Side-chain recognition between a nanobody and an HPr domain-containing protein

The target is an HPr domain-containing protein from Eubacteriales, or possibly one domain of it: MSEMMIKFQNPEEVLDFVNKVAKYPFNMDMKRGRFVVDAKSILGIMNLGFNNPIELKIYDEDCEELKQEISKYAAA

The starting binder is a nanobody, numbered sequentially rather than by an antibody scheme: QVQLQESGGGLVQAGGSLRLSCAASGFTSSNASMGWYRQAPGKEREFVAWILTEGRTKYADSVKGRFTISRDNAKNTVYLQMNSLKPEDTAVYYCARIEEESGIWDMYWGQGTQVTVSS

The predicted pose of the binder on its target:
Amino acid sequence: MSEMMIKFQNPEEVLDFVNKVAKYPFNMDMKRGRFVVDAKSILGIMNLGFNNPIELKIYDEDCEELKQEISKYAAA
Amino acid sequence: QVQLQESGGGLVQAGGSLRLSCAASGFTSSNASMGWYRQAPGKEREFVAWILTEGRTKYADSVKGRFTISRDNAKNTVYLQMNSLKPEDTAVYYCARIEEESGIWDMYWGQGTQVTVSS
Repeated sequence: MSEMMIKFQNPEEVLDFVNKVAKYPFNMDMKRGRFVVDAKSILGIMNLGFNNPIELKIYDEDCEELKQEISKYAAA
Repeated sequence: QVQLQESGGGLVQAGGSLRLSCAASGFTSSNASMGWYRQAPGKEREFVAWILTEGRTKYADSVKGRFTISRDNAKNTVYLQMNSLKPEDTAVYYCARIEEESGIWDMYWGQGTQVTVSS
């Protein structure tokens, strides 16, 4: 399992992110506080809100290509 | 052929109000996640407000408390009520809609409507 912190500014970024992660077969969750949503769910991610750090959990060890594709959304 | 048609823009005095409308046609989905962006001269396009399929709303911090997004599903129309307008709100306002087709999400844009707020 791998983790990164993710942040989105607007719906356009969420759409781009979801299109990228949807290409991969492994499971991914996003978490903010008590709320956990599927990382492939646009509506779920938008409900977590914008301009807030969100925890991404990737349930696979072979995910370096994915991490590179989504690196522009990485939060500090 | 899909279309998003904005209306309701114009010139208004600071402190005034405007209501924008966006009528959607040609889309096969009856429920959509839609909203508004704006672009001022020389600036990047900026998110304003969004309404999700189930009706939840999200706003940029710069407009919270002043702008309200709403939807009339029977008319396939989204509205932006803009109150307490400031000169900084001057921009072209674009309607946007996300749609899924064959597992891929795309964003569709209207042509824009000009809003000018004079001091």

The site is largely helical. Target Leu15 and Ile42 form a nonpolar patch under Ile98 and Trp105 of the binder's CDR3 loop, with binder Met107 nearby on target Pro11 and Glu12. CDR2 covers target Pro11, Leu43, Met46, Asn47 and Phe50. From the binder's framework, Phe47 rests on target Asn10, Pro11 and Phe50, while Tyr37 and Arg45 make polar contacts with target Glu12.

All structures and binding effects here are predictions, as none of these nanobodies has been made or assayed. Each candidate is compared with the current lead, initially the starting binder.

The first mutation, Trp105→Ile in CDR3, is computed to be strongly unfavorable. The tryptophan lies against target Leu15 and Ile42, and its backbone hydrogen-bonds to target Asn19. With isoleucine, the nanobody cannot be placed reliably, which suggests that hydrophobicity alone is insufficient here.

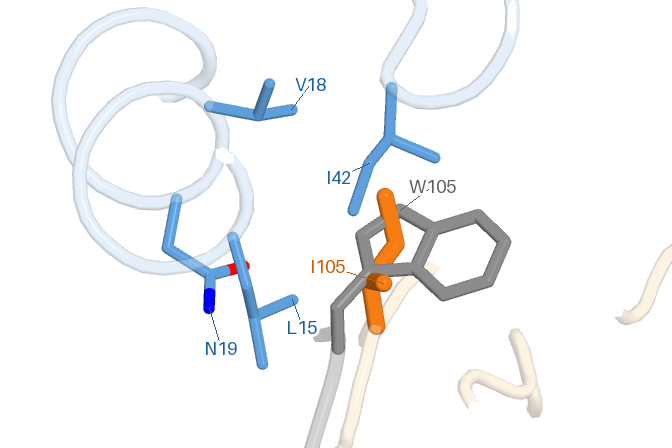
Trp105→Ile, with the old side chain in gray, the new one in orange, and target Leu15, Val18, Asn19 and Ile42 in blue. These views use one predicted model apiece and draw its polar contacts as dashes; only those that persist from model to model count as bonds in the text.

Met107→Asp, in the same loop, is also computed to be highly unfavorable. Methionine fits against target Pro11 and Glu12, whereas the aspartate candidate has no dependable binding geometry. A short carboxylate probably gives up nonpolar contact and may repel the glutamate.

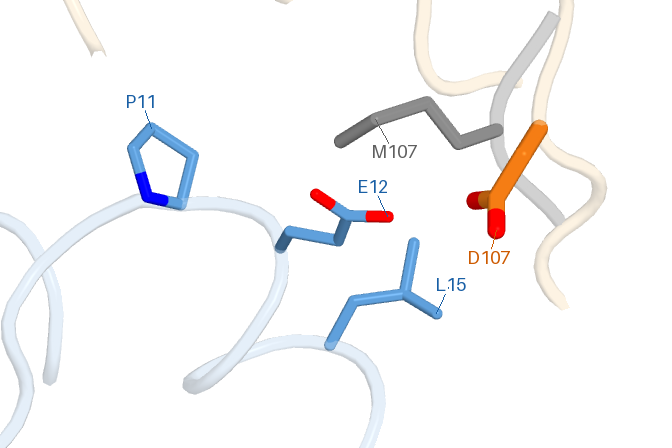
Met107→Asp, laid onto the current lead's pose, with target Pro11, Glu12 and Leu15.

In CDR2, Arg56→Lys is computed to be neutral. Arginine both rests against target Asn47 and hydrogen-bonds to it. Lysine keeps the hydrogen bond and the positive charge, so the lost packing appears to matter little. Arginine is retained.

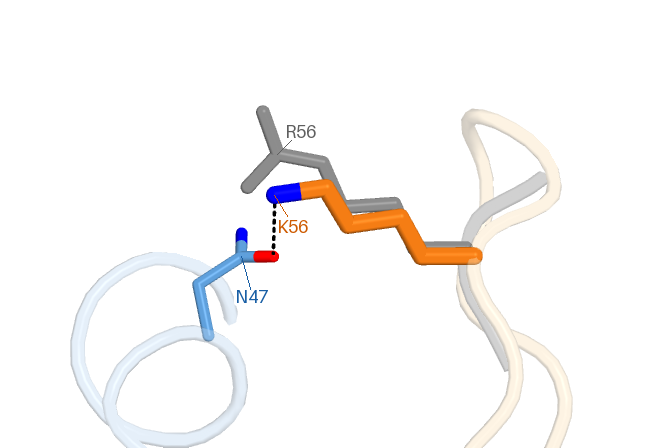
Arg56→Lys beside target Asn47.

Trp105→Tyr makes essentially no computed difference and is not adopted. Tyrosine preserves the contacts with target Leu15 and Ile42 and the backbone bond to Asn19, and it also reaches target Val18. Its flat ring seems to cover the patch about as well as the larger indole.

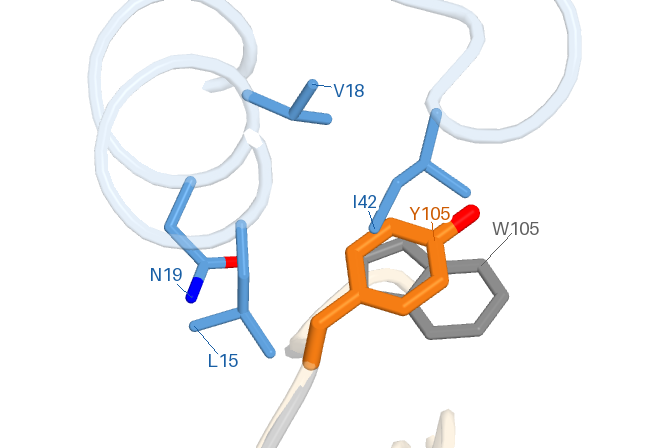
Trp105→Tyr among target Leu15, Val18, Asn19 and Ile42.

The neighboring mutation Asp106→Tyr is computed to be favorable, and this candidate becomes the current lead. Both residues only graze target Leu15, so direct contact does not explain the gain. Elsewhere, binder Lys58 now settles against target Asn47, which may reflect an indirect adjustment of the fit.

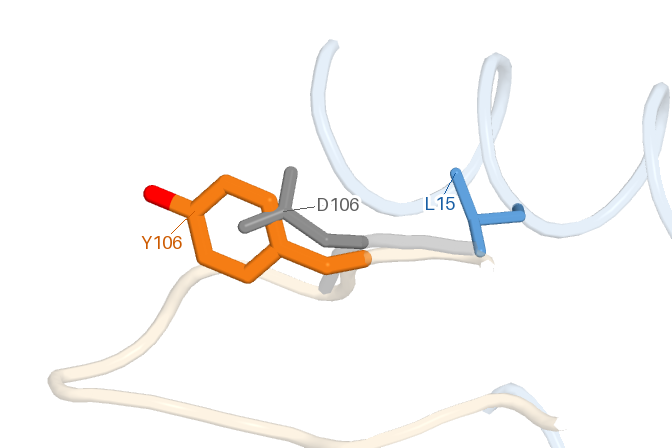
Asp106→Tyr near target Leu15.

For Trp105→Ser, the computed effect is severely unfavorable. The ring that covers target Leu15 and Ile42 is gone, and no trustworthy complex emerges. A small hydroxyl side chain is presumably unable to shield these aliphatic residues from water.

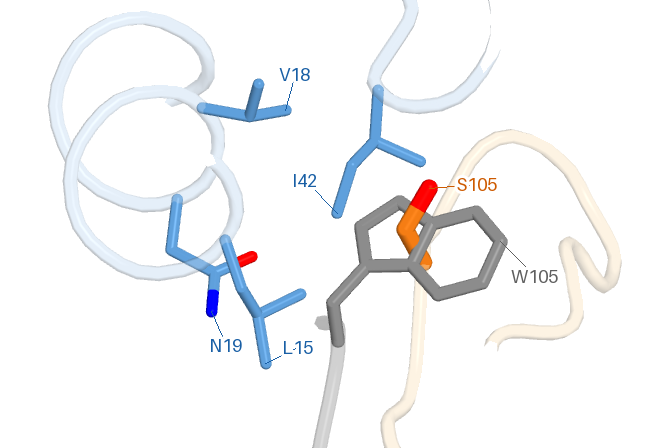
Trp105→Ser with target Leu15, Val18, Asn19 and Ile42.

Glu54→Asp in CDR2 is computed to be favorable and joins Tyr106 in the current lead. Either acid hydrogen-bonds to target Asn47, so the contacts show no clear cause. Aspartate is shorter by a methylene and may sacrifice less conformational freedom in making that bond.

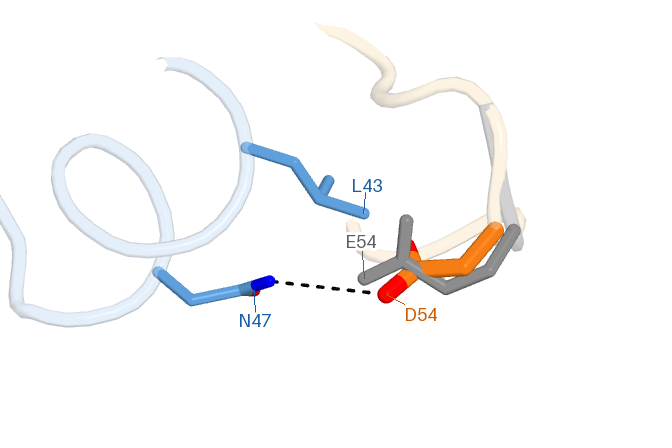
Glu54→Asp beside target Leu43 and Asn47.

Back in CDR3, Tyr106→Leu is computed to be unfavorable. Leucine, like tyrosine, only brushes target Leu15, but a hydrogen bond that the current lead makes from framework Tyr37 to target Asn10 disappears. A nonpolar side chain as such apparently cannot stand in for tyrosine.

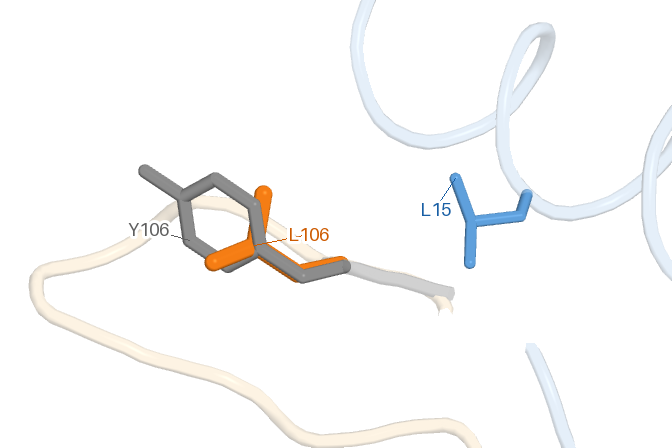
Tyr106→Leu near target Leu15.

The reversion Tyr106→Asp is likewise computed to be unfavorable. Contact with target Leu15 stays marginal and offers no explanation, but the preference for tyrosine evidently persists with Asp54 in the binder.

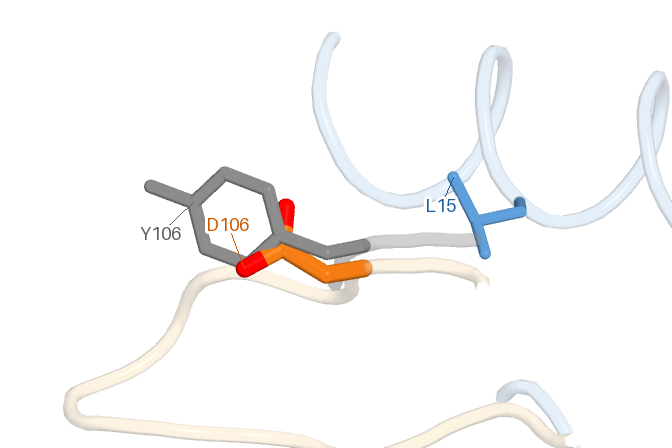
Tyr106→Asp alongside target Leu15.

A candidate carrying Tyr106→Phe is computed to be unfavorable too, so Tyr106 stays. Phenylalanine keeps the ring and the glancing contact with target Leu15, lacking only the hydroxyl. Since leucine and aspartate also fall short, ring and hydroxyl may be needed together, although no target contact shows why.

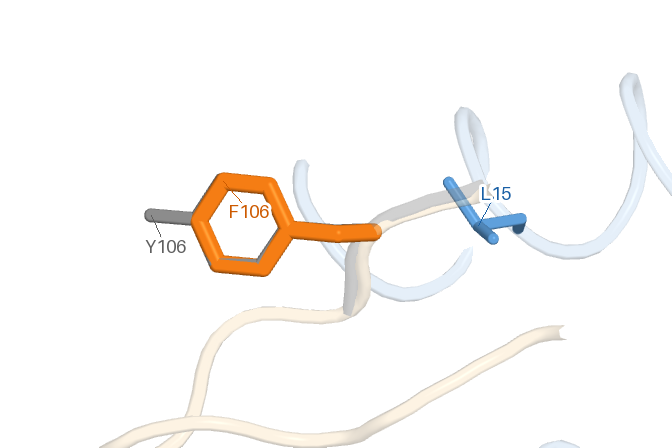
Tyr106→Phe next to target Leu15.

Arg56→Leu in CDR2 is computed to be about neutral and is not carried forward. In the current lead, arginine leans on target Asn47 without its earlier hydrogen bond, and leucine does the same. The positive charge therefore seems dispensable.

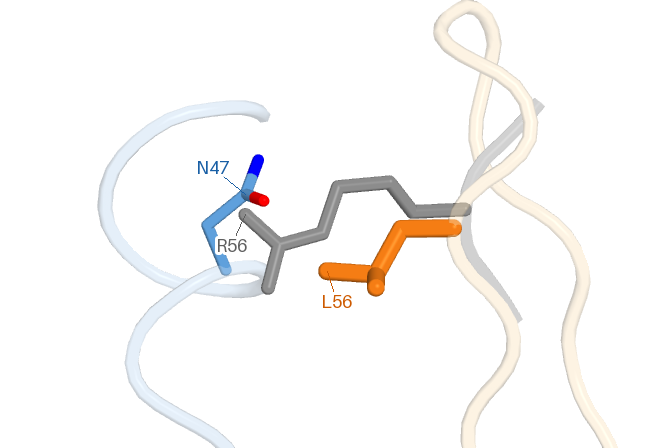
Arg56→Leu beside target Asn47.

Also in CDR2, Leu52→Tyr is computed to be strongly unfavorable. Leucine nestles among target Leu43, Met46 and Asn47, while tyrosine leaves the binding mode uncertain. A longer, rigid ring with a polar tip may be too much for this largely nonpolar space.

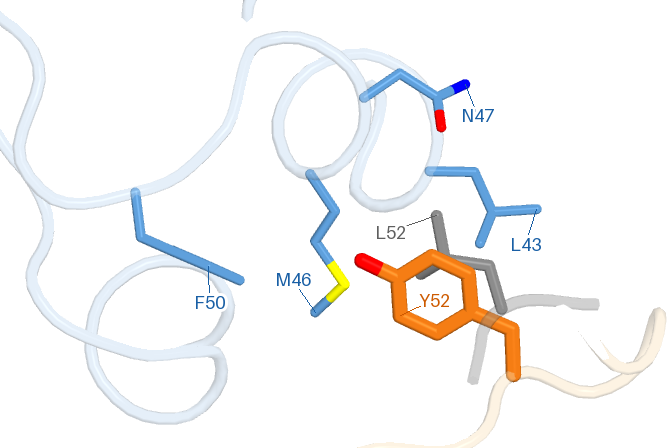
Leu52→Tyr with target Leu43, Met46, Asn47 and Phe50.

The CDR3 mutation Ile98→Arg has a computed effect that is very unfavorable. Isoleucine shares target Leu15 and Ile42 with binder Trp105, and the arginine candidate yields no credible arrangement of the two proteins. The likely difficulty is burying a long, charged side chain against hydrocarbon.

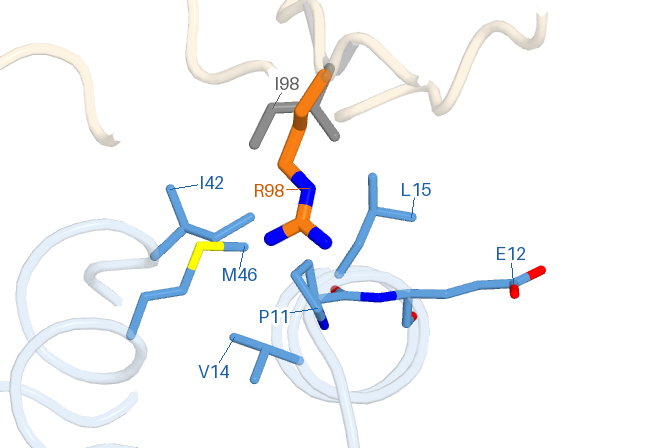
Ile98→Arg, laid onto the current lead's pose, with target Pro11, Glu12, Val14, Leu15, Ile42 and Met46.

Arg56→Asn is computed to be favorable and enters the current lead. A hydrogen bond to target Asn47 replaces arginine's packing there, and binder Asp54 gains contact with target Leu43. Lysine also bonds to Asn47, without benefit in the starting binder, so the bond alone is unlikely to be the reason. The compact amide may let CDR2 sit more closely.

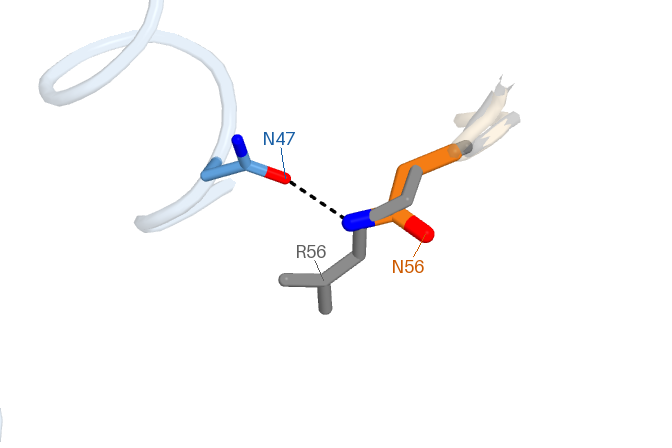
Arg56→Asn beside target Asn47.

With Met107→Lys in CDR3, the computed result is sharply unfavorable. Methionine by now touches target Leu15 as well as Pro11 and Glu12. Lysine might seem a partner for the glutamate, yet it gives no reliable complex. Since both charges fare badly here, nonpolar packing is probably what this position supplies.

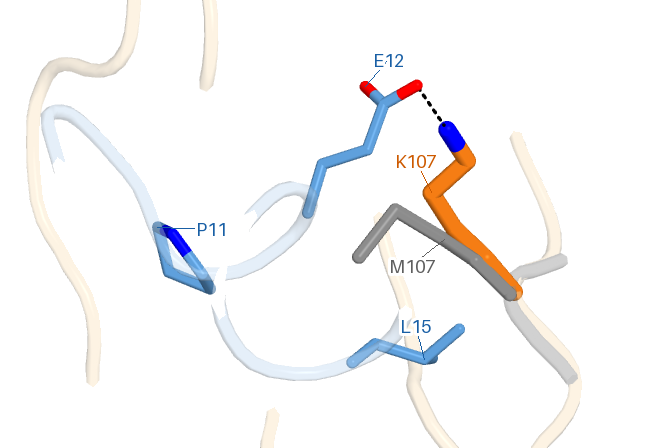
Met107→Lys among target Pro11, Glu12 and Leu15.

Trp105→Val is computed to be unfavorable. Valine keeps the contacts with target Leu15 and Ile42 and the backbone bond to Asn19, and binder Trp50 newly meets target Met46. Even so, it probably covers less of the patch than an aromatic ring does. The contacts do not explain why it fares less badly than isoleucine, which is assessed in a different background.

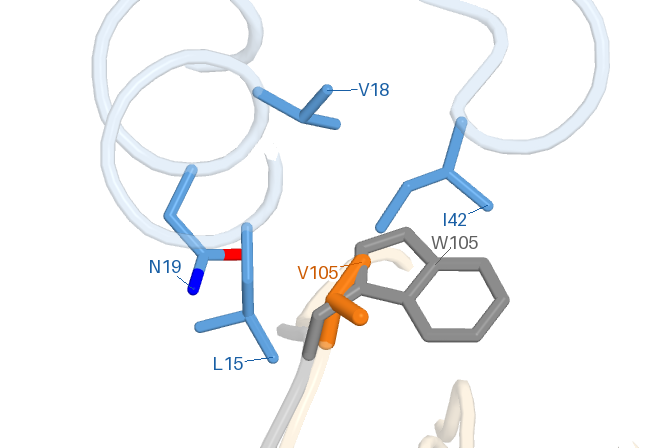
Trp105→Val with target Leu15, Val18, Asn19 and Ile42.

The best design of the series combines Glu54→Asp, Arg56→Asn and Asp106→Tyr. Its interface is modelled with confidence, and its binding is computed to be far more favorable than that of the starting nanobody.

Its sequence is: QVQLQESGGGLVQAGGSLRLSCAASGFTSSNASMGWYRQAPGKEREFVAWILTDGNTKYADSVKGRFTISRDNAKNTVYLQMNSLKPEDTAVYYCARIEEESGIWYMYWGQGTQVTVSS

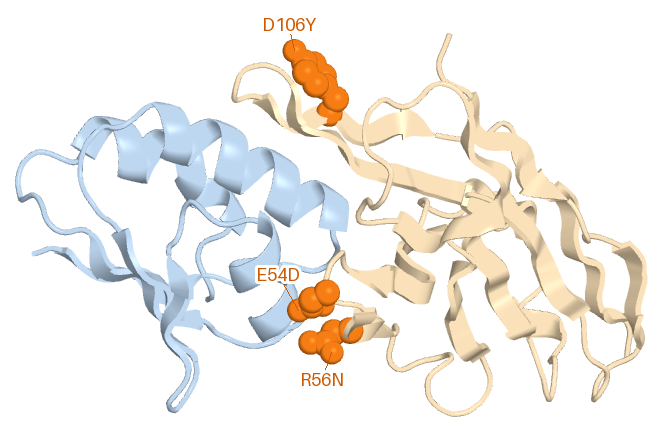
The whole final complex, with the target in pale blue, the binder in pale orange and the side chains that differ from the start as orange spheres.

Against this target, the predictions favor a nonpolar core. Binder Ile98 and an aromatic residue at 105, either tryptophan or tyrosine, cover target Leu15 and Ile42. Binder Met107 lies across target Pro11, Glu12 and Leu15, and binder Leu52 fits against target Leu43, Met46 and Asn47. The binder's Tyr37, Phe47, Trp50 and Lys58 complete the interface, though no candidate probes their tolerance for change.

Around target Asn47, the predictions favor short hydrogen-bonding side chains, with aspartate at binder position 54 and asparagine at 56. They also prefer tyrosine at 106, despite its slight contact with the target. They weigh against a charge at 107, arginine at 98, tyrosine at 52, and a small or aliphatic residue in place of the ring at 105.